# Antibody variants against an ArsR/SmtB family transcription factor

The target is a metalloregulator ArsR/SmtB family transcription factor from Saprospirales, possibly one domain of it: MAYTTDSLQFLERATETLRAAAHPIRLSIIGLLAEEGPRTVKHIHESLDIQQPVASHHLRIMKDKGIVDVERDGQNSRYGLRDKRFAGLLEIMRELI

The starting binder is an antibody Fv with a heavy chain (HC) and a light chain (LC), each numbered sequentially from its own first residue: VH: QVQLVQSGAEVKKPGSSVKVSCKASGGSSLSYIISWVRQAPGQGLEWMGWININNGRKNYAQKFQGRVIITADESSNTAYMELNSLKSEDTAVYYCAKKILEDIKDGGFWVFKVTYIWGQGTMVTVSS VL: DIVLTQTPLSLPVSLGDQASISCRSSQSRLHRILGSSLHWYLQKPGQSPKLLIYKASNRESGVPDRFSGSGSGTDFTLKISRVEAEDLGVYFCSQYGISNELTFGAGTKLELK

This is the structural model for those sequences.
């Protein structure tokens, strides 16, 4: 199979995005943000019962690959899904497995 | 519109088995999941398990593990629930419920809508 | 496992009253992210459950606007603004789980005083 340069670039970006979502904590954050909308790191780590540095680490991974965005609101940073359709990853997996 | 039609009522003796069918027809859904739920007279709803009728994957509630067998015939779009070693407390209405998974637009984005539709129920009476 | 706790279990009303039914989902880390999977059903005698509300707050097609759902996370409420005779029956909350398991509240019987 021959790939074009554009096809290969898309597949590489898609792979990196999928890797950034592929973790139980990151999938849990995606689900939380899909339901509740943008939330602070404090809210996220308390809601998932994980330590704040752990939540920050996973949010950074997802932000770097465009799954979440951050918006500064005064002294607070709120993370939200860049696109609500990222929550569809969980729904698709529920059908497949 | 998806419809679920179940097999007719059954009267069984203790120690025997029952097999209830649920045929799905019509409509379009992205999900192939059919759940089985029972309701004893005057009581609440109790989940028994599910099957994916397309790939055969299944999951049973722990209470029924070892007594329930859920199967499917993909070609007829039919799920089956068999309950073995029947006791009088298994007297109940047995429902199938199909997961309905749809793409819908919400605020300019495509998202999934998840609901369930229910069959008419099958009364199973276990008496000596 | 999720446990759904409904209160009250019996709700006597007069026609025209407002009714309010609560459903509380037991807390676990993963189940809190599934709060939008909460459904409300009405079951009348001899009938299968009928969906009223999906995703905590969305009315199913054909459901009168006197029914409203609210809540998120672990605490959910169904309200009926003016109870009519056809609203009598048993109301169940339900939540589907991460692995497609279904959980049901014990039910709330809405009945005339």
């Amino acid at each position: 199979m021959a790939y074009t340069t554009d096809s290969l670039q898309f597949l590489e970006r898609a792979t990196e995005t999928l890797r950034a979502a592929a973790h139980p904590i990151r999938l849990s954050i995606i689900g939380l943000l899909a339901e509740e909308g943008p939330r602070t790191v404090k809210h996220i780590h308390e809601s998932l019962d994980i330590q704040q540095p752990v939540a920050s680490h996973h949010l950074r991974i997802m932000k770097d690959k465009g799954i979440v965005d951050v918006e500064r609101d005064g002294q607070n940073s709120r993370y939200g899904l860049r696109d609500k359709r990222f929550a569809g990853l969980l729904e698709i997996m529920r059908e497949l497995i | 519109q998806v419809q679920l039609v179940q097999s007719g009522a059954e009267v069984k003796k203790p120690g025997s088995s029952v097999k209830v069918s649920c045929k799905a027809s019509g409509g379009s859904s992205l999900s192939y999941i059919i759940s089985w739920v029972r309701q004893a007279p005057g009581q609440g709803l109790e989940w028994m398990g599910w099957i994916n009728i397309n790939n055969g994957r299944k999951n049973y509630a722990q209470k029924f593990q070892g007594r329930v067998i859920i199967t499917a015939d993909e070609s007829s779009n039919t799920a089956y629930m068999e309950l073995n070693s029947l006791k009088s407390e298994d007297t109940a209405v047995y429902y199938c419920a199909k997961k309905i998974l749809e793409d819908i637009k919400d605020g300019g984005f495509w998202v999934f809508k998840v609901t369930y539709i229910w069959g008419q129920g099958t009364m199973v009476t276990v008496s000596s | 496992d999720i446990v759904l706790t409904q209160t009250p279990l019996s709700l006597p009303v007069s026609l025209g009253d407002q009714a309010s039914i609560s459903c509380r989902s037991s807390q676990s880390r993963l189940h809190r992210i599934l709060g939008s999977s909460l459904h409300w059903y009405l079951q009348k005698p001899g009938q299968s459950p009928k969906l009223l509300i999906y995703k905590a707050s969305n009315r199913e097609s054909g459901v009168p606007d006197r029914f409203s759902g609210s809540g998120s996370g672990t605490d959910f409420t169904l309200k009926i603004s003016r109870v009519e005779a056809e609203d009598l029956g048993v109301y169940f909350c339900s939540q589907y789980g991460i692995s497609n398991e279904l959980t049901f509240g014990a039910g709330t019987k809405l009945e005339l005083k």

Structures and effects alike are computed, not measured: each effect comes from comparing how a structure prediction model scores the interface before and after a change.

## LC loop L3 and the two ends of HC loop H3

The first variant carries the swap LC G97->P, in the third light-chain loop. It scores below the starting design, which therefore remains the baseline. Neither version is placed on the target with any confidence, so there are no contacts to compare and the structures offer no explanation. Proline is generally more rigid than glycine, but whether that matters here cannot be told.

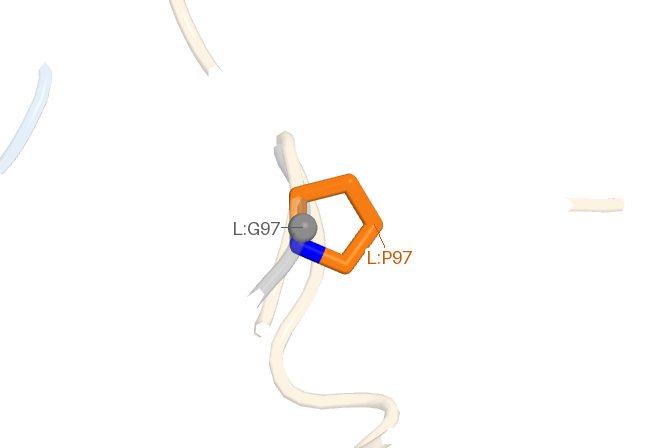
Close-up of LC G97->P, with the old side chain in gray and the new one in orange; target residues would be blue, but none is close enough to be drawn. These views use one predicted model apiece and draw its polar contacts as dashes; some don't hold up in repeat predictions, and the text doesn't count them.

The next variant makes the swap HC D103->Y, in the long third heavy-chain loop, H3. It is expected to be a far stronger binder and becomes the new baseline. With D103 the model has no settled placement for the antibody; with Y103 it has one, and the tyrosine rests against target K84. A likely reason is that a large aromatic side chain offers a contact surface that a small acidic one does not.

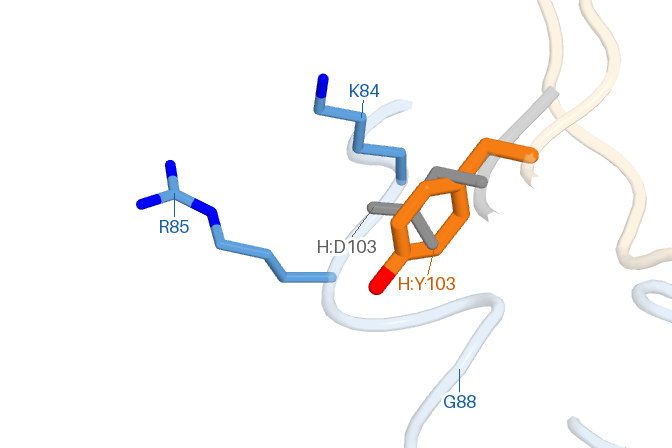
Close-up of HC D103->Y, with the old binder laid onto the new pose, near target K84, R85 and G88.

At the far end of H3, the swap is HC V114->E. Computed binding goes down, and the baseline keeps its valine. V114 sits against target E91, whereas E114 brings a negative charge close to both E35 and E91 of the target. Repulsion between like charges probably contributes. LC K55 gains a salt bridge with target E35 in this variant, but that does not rescue the score.

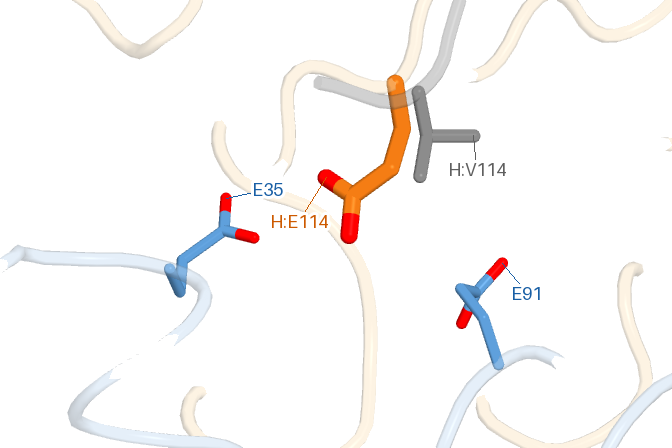
Close-up of HC V114->E, near target E35 and E91.

Back in the light chain, the swap is LC Y96->R, next door to G97. This variant comes out ahead in the prediction and replaces the baseline. Y96 already makes a hydrogen bond to target E91 and packs against E91 and R94. R96 forms a salt bridge with E91 and still lies along R94, although the two arginines now bring like charges together. The gain plausibly reflects the opposite charges of R96 and E91 outweighing that tension.

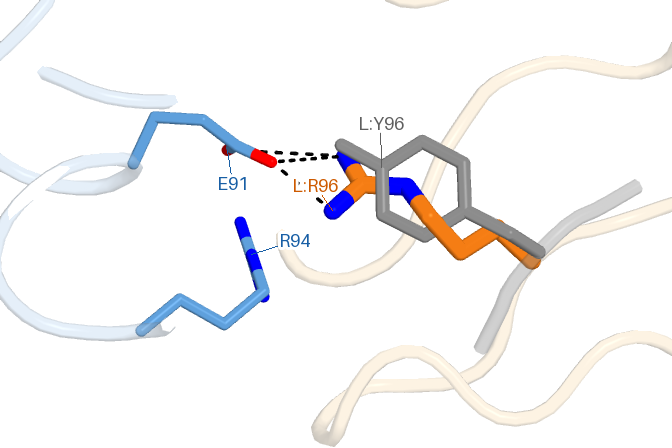
Close-up of LC Y96->R, near target E91 and R94.

## Along HC loop H3

In the middle of H3, the swap is HC V111->S. It is predicted to be tolerated, with no real change in score, so the baseline stands. V111 makes only slight contact with target L33, A34, E36 and G37, while S111 settles against A34. Since the valine contributes little contact to begin with, a small polar replacement probably has little to disturb.

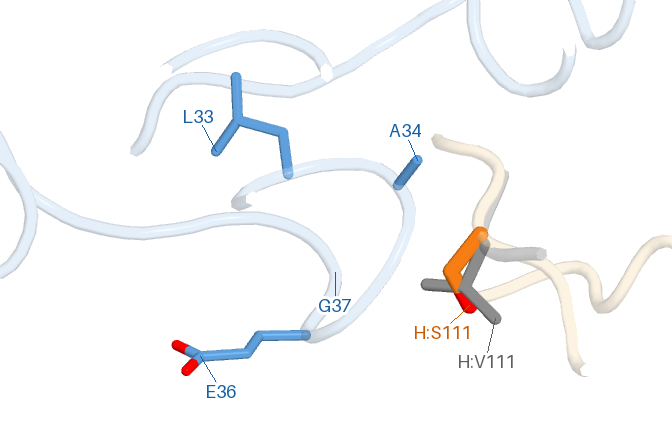
Close-up of HC V111->S, near target L33, A34, E36 and G37.

The swap HC Y103->T returns to the position beside target K84. It is predicted to be severely damaging, and Y103 stays in the baseline. The threonine still touches K84, so the list of contacts alone does not account for the size of the drop. The inference is that threonine, smaller and without an aromatic ring, cannot replace the tyrosine's surface.

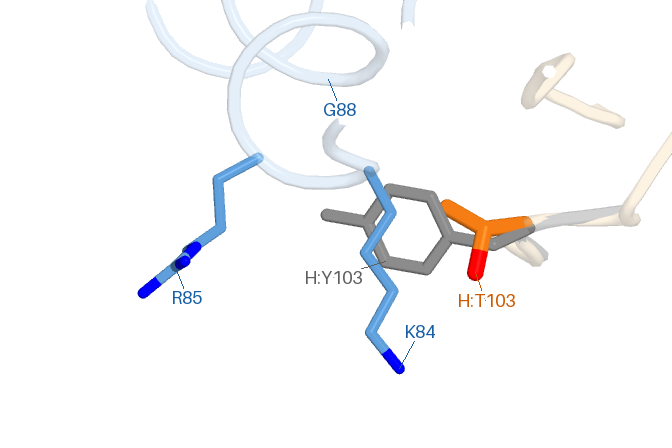
Close-up of HC Y103->T, near target K84, R85 and G88.

Further along the loop, the swap is HC F109->Y, which adds a single hydroxyl group. Even so, the variant scores far below the baseline, which is retained. F109 packs against a broad patch of the target: P38, D69, E71, G80, L81 and R82. Y109 instead lies against D83 and K84. Contacts elsewhere go too, including the hydrogen bond from the HC R57 side chain to the backbone of target I97 and the packing of LC K55 on target E35. The extra polar group may suit the phenylalanine's site poorly.

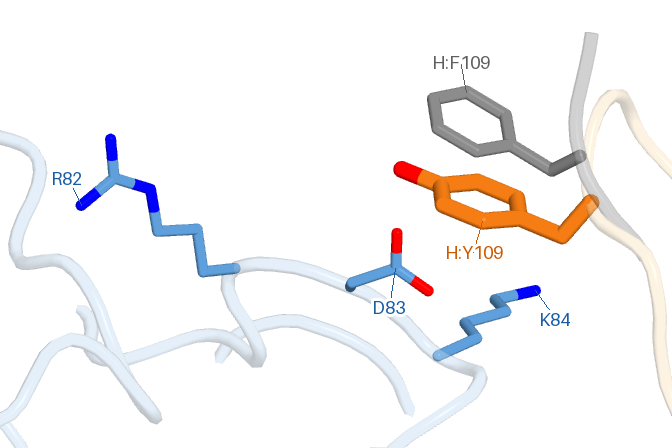
Close-up of HC F109->Y, with the old binder laid onto the new pose, near target R82, D83 and K84.

A few residues earlier, the swap HC D106->E lengthens an acidic side chain without changing its charge. Computed binding is essentially unchanged, and the baseline carries on with D106. The aspartate only grazes target E36, G37 and P38, and the glutamate has no lasting contact with the target. Meanwhile HC Y103 gains packing on target A87 and G88, and HC V114 loses its packing on E91. Keeping the charge at a lightly used position is a reasonable explanation for the flat result.

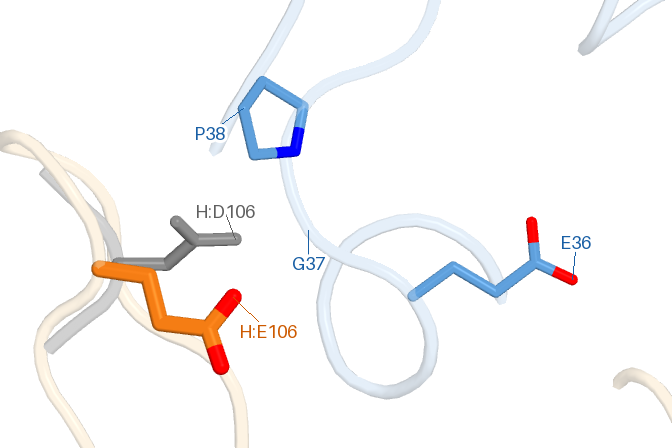
Close-up of HC D106->E, near target E36, G37 and P38.

Position 103 is tested again with the swap HC Y103->Q. This variant is expected to be a far weaker binder, so the tyrosine remains. Q103 finds no stable partner on the target, and the whole antibody moves in the model. HC G108 loses its backbone hydrogen bond to target R82 and HC F109 its packing on P38, while HC L101 picks up packing on E95. Glutamine is fairly long but not aromatic, which suggests that length alone does not make up for the missing ring.

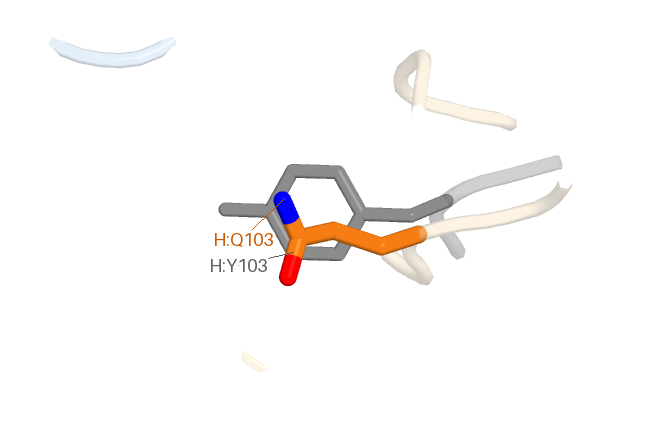
Close-up of HC Y103->Q, with the old binder laid onto the new pose; no target residue is close enough to be drawn.

The swap HC V111->D puts a negative charge in the middle of H3. It comes out far behind in the prediction, and V111 is kept. D111 does form a salt bridge with target K84, but the binding pose moves, HC Y103 no longer packs on that same lysine, and the backbone hydrogen bond from HC G108 to target R82 disappears. One attractive charge pair evidently does not offset what is lost. Because neutral serine is accepted here, the charge of the aspartate is the more likely problem than its polarity.

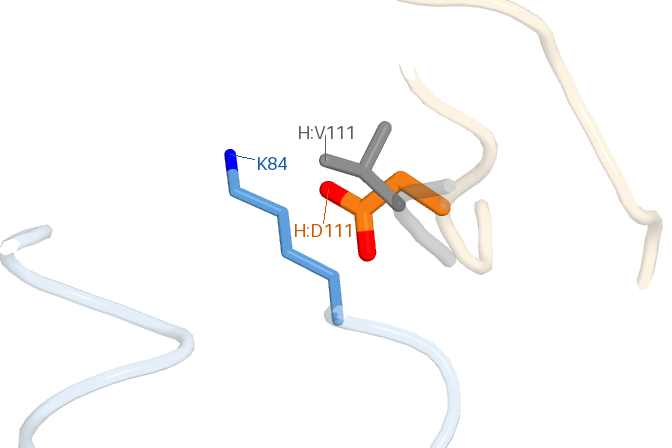
Close-up of HC V111->D, with the old binder laid onto the new pose, near target K84.

Its neighbor is changed next, with the swap HC W110->D. The model predicts this to be highly damaging, and the tryptophan stays. W110 packs on target R82, D83 and K84, its side chain hydrogen-bonds to the backbone of R82, and its own backbone bonds with that of L81. D110 retains only a slight touch on R85, and the pose shifts. Aspartate lacks the large aromatic surface of tryptophan, which probably explains much of the loss. A new salt bridge between HC D106 and target K84 does not compensate.

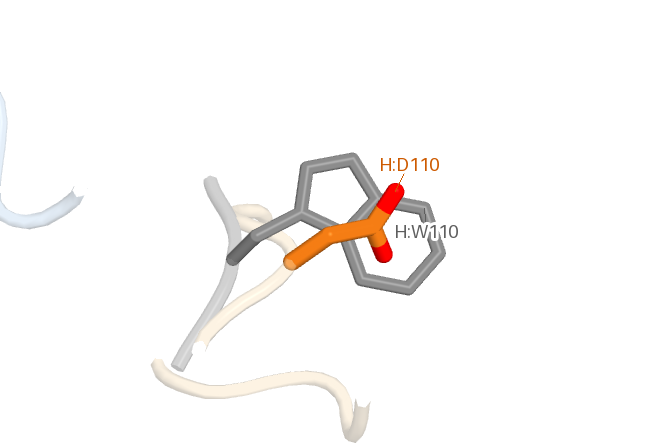
Close-up of HC W110->D, with the old binder laid onto the new pose; no target residue is close enough to be drawn.

Two positions on, the swap HC F112->G removes an entire aromatic side chain. This variant is predicted to be advantageous and becomes the new baseline. F112 packs on target A34, G88 and E91, and all of that packing goes; the backbone-to-backbone hydrogen bond with A34 remains. HC Y103 now also packs on A87 and G88, and the HC N55 side chain gains a hydrogen bond to the backbone of E95. Removing the bulk may make room for Y103 to settle more fully, though the model does not prove that link.

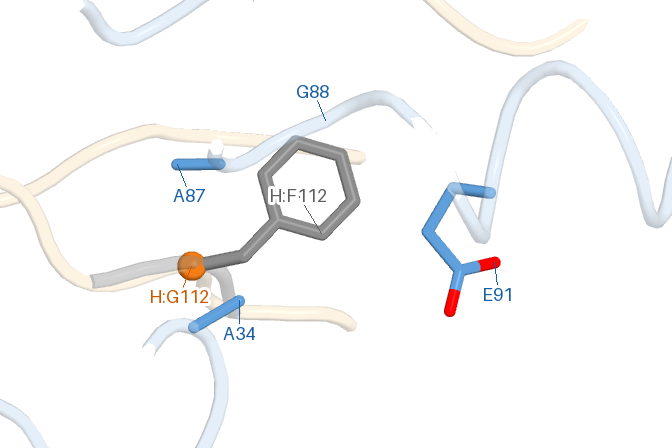
Close-up of HC F112->G, near target A34, A87, G88 and E91.

With G112 in place, the swap HC V111->S is tried once more. The score again stays level, and the baseline keeps valine. V111 only skims target A34, E35 and G37, and S111 packs on A34, much as before. HC W110 loses its packing on target R82, while LC I33 gains some on L48. The small, uncharged serine appears to suit this position about as well as valine, with either residue at 112.

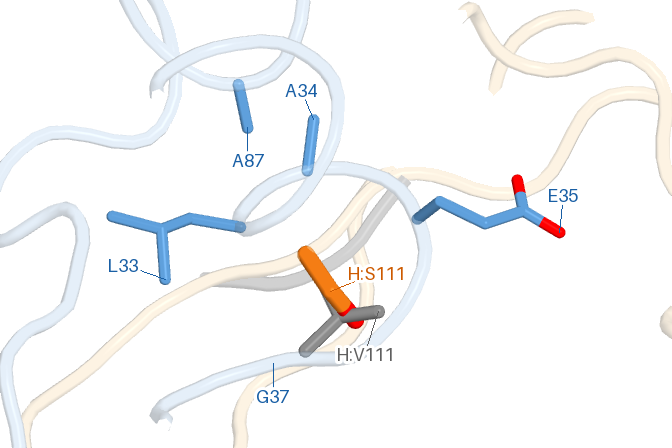
Close-up of HC V111->S on the G112 baseline, near target L33, A34, E35, G37 and A87.

## HC loops H1 and H2

In the first heavy-chain loop, the swap is HC I33->L. It is predicted to be neutral, and isoleucine is retained. Both residues pack on target E95, and they are similar in size and equally nonpolar, which fits the unchanged score. HC R57 loses its contacts with target I97, yet the prediction registers no clear penalty.

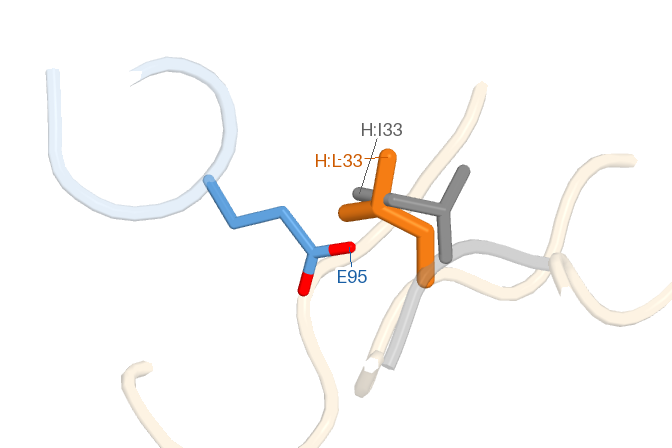
Close-up of HC I33->L, near target E95.

In the second heavy-chain loop, the swap is HC N52->R. The variant is expected to be a weaker binder, so N52 stays in the baseline. The asparagine side chain hydrogen-bonds to the backbone of target E95. R52 instead packs on E95 and forms a salt bridge with it, but HC N55 loses its own hydrogen bond to the E95 backbone. The larger arginine may fit less well where the compact asparagine sits; gaining a charge pair is not enough by itself.

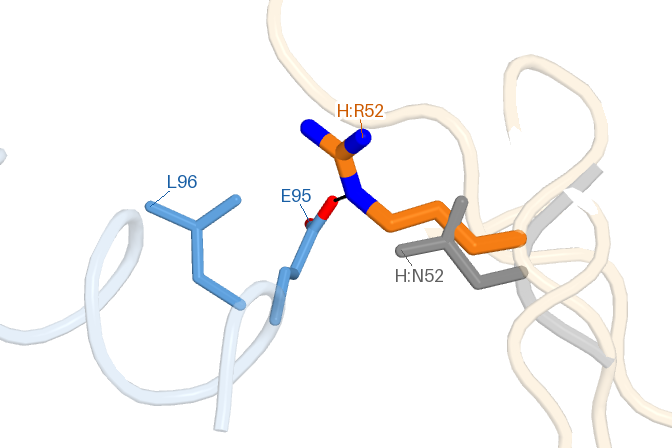
Close-up of HC N52->R, near target E95 and L96.

## LC loop L1

The first light-chain loop takes the swap LC I33->T. Computed binding holds steady, and the baseline is unchanged. I33 packs on target L32 and S47; T33 keeps the packing on L32, adds a backbone-to-backbone hydrogen bond with it and gives up S47. HC N55 again loses its hydrogen bond to the E95 backbone, this time without a clear cost, so that loss may not explain the N52->R result. Threonine's smaller, more polar side chain appears acceptable here.

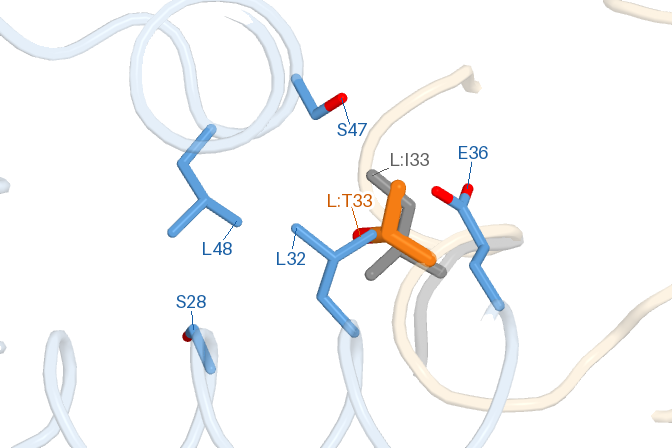
Close-up of LC I33->T, near target S28, L32, E36, S47 and L48.

The overall best design is therefore the baseline carrying HC D103->Y, LC Y96->R and HC F112->G, predicted to bind far more strongly than the starting antibody: VH: QVQLVQSGAEVKKPGSSVKVSCKASGGSSLSYIISWVRQAPGQGLEWMGWININNGRKNYAQKFQGRVIITADESSNTAYMELNSLKSEDTAVYYCAKKILEYIKDGGFWVGKVTYIWGQGTMVTVSS VL: DIVLTQTPLSLPVSLGDQASISCRSSQSRLHRILGSSLHWYLQKPGQSPKLLIYKASNRESGVPDRFSGSGSGTDFTLKISRVEAEDLGVYFCSQRGISNELTFGAGTKLELK

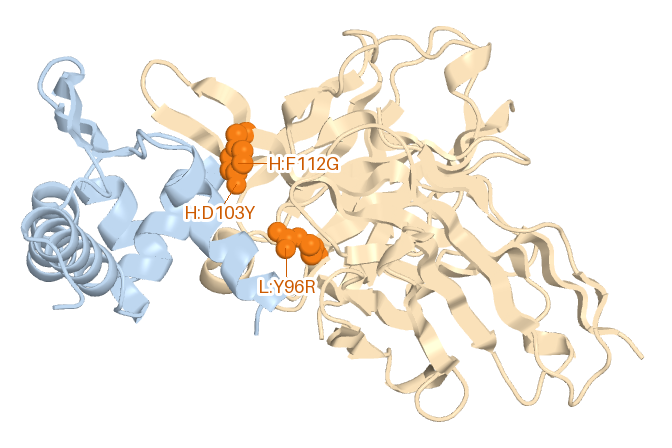
The whole final complex, with the target in pale blue, the binder in pale orange and the side chains that differ from the start as orange spheres.

## What this target wants from a binder

The predictions favor an H3 loop that presents aromatic side chains at chosen points. HC 103 calls for tyrosine beside target K84, A87 and G88: aspartate, threonine and glutamine all score far below it, though other aromatics are untested. HC 109 favors phenylalanine against the patch from P38 to R82, and even tyrosine is costly. HC 110 favors tryptophan over aspartate near R82, D83 and K84.

More bulk is not always better. HC 112 favors glycine over phenylalanine, keeping its backbone bond to target A34. HC 111 accepts valine or serine but not aspartate, and HC 106 accepts either acid.

Charge needs to match its surroundings. LC 96 favors arginine opposite target E91, whereas glutamate at HC 114, near E35 and E91, is unfavorable. Yet a new salt bridge is no guarantee, as HC V111->D and HC N52->R show. HC 52 favors asparagine at the E95 backbone.

HC 33 accepts isoleucine or leucine, and LC 33 isoleucine or threonine, so these positions look forgiving within those choices. Proline at LC 97 is disfavored, but without a reliable pose the reason stays open. Other modelled contacts, such as the salt bridges from HC K99 to target E91 and E95, look useful but are never tested by a swap.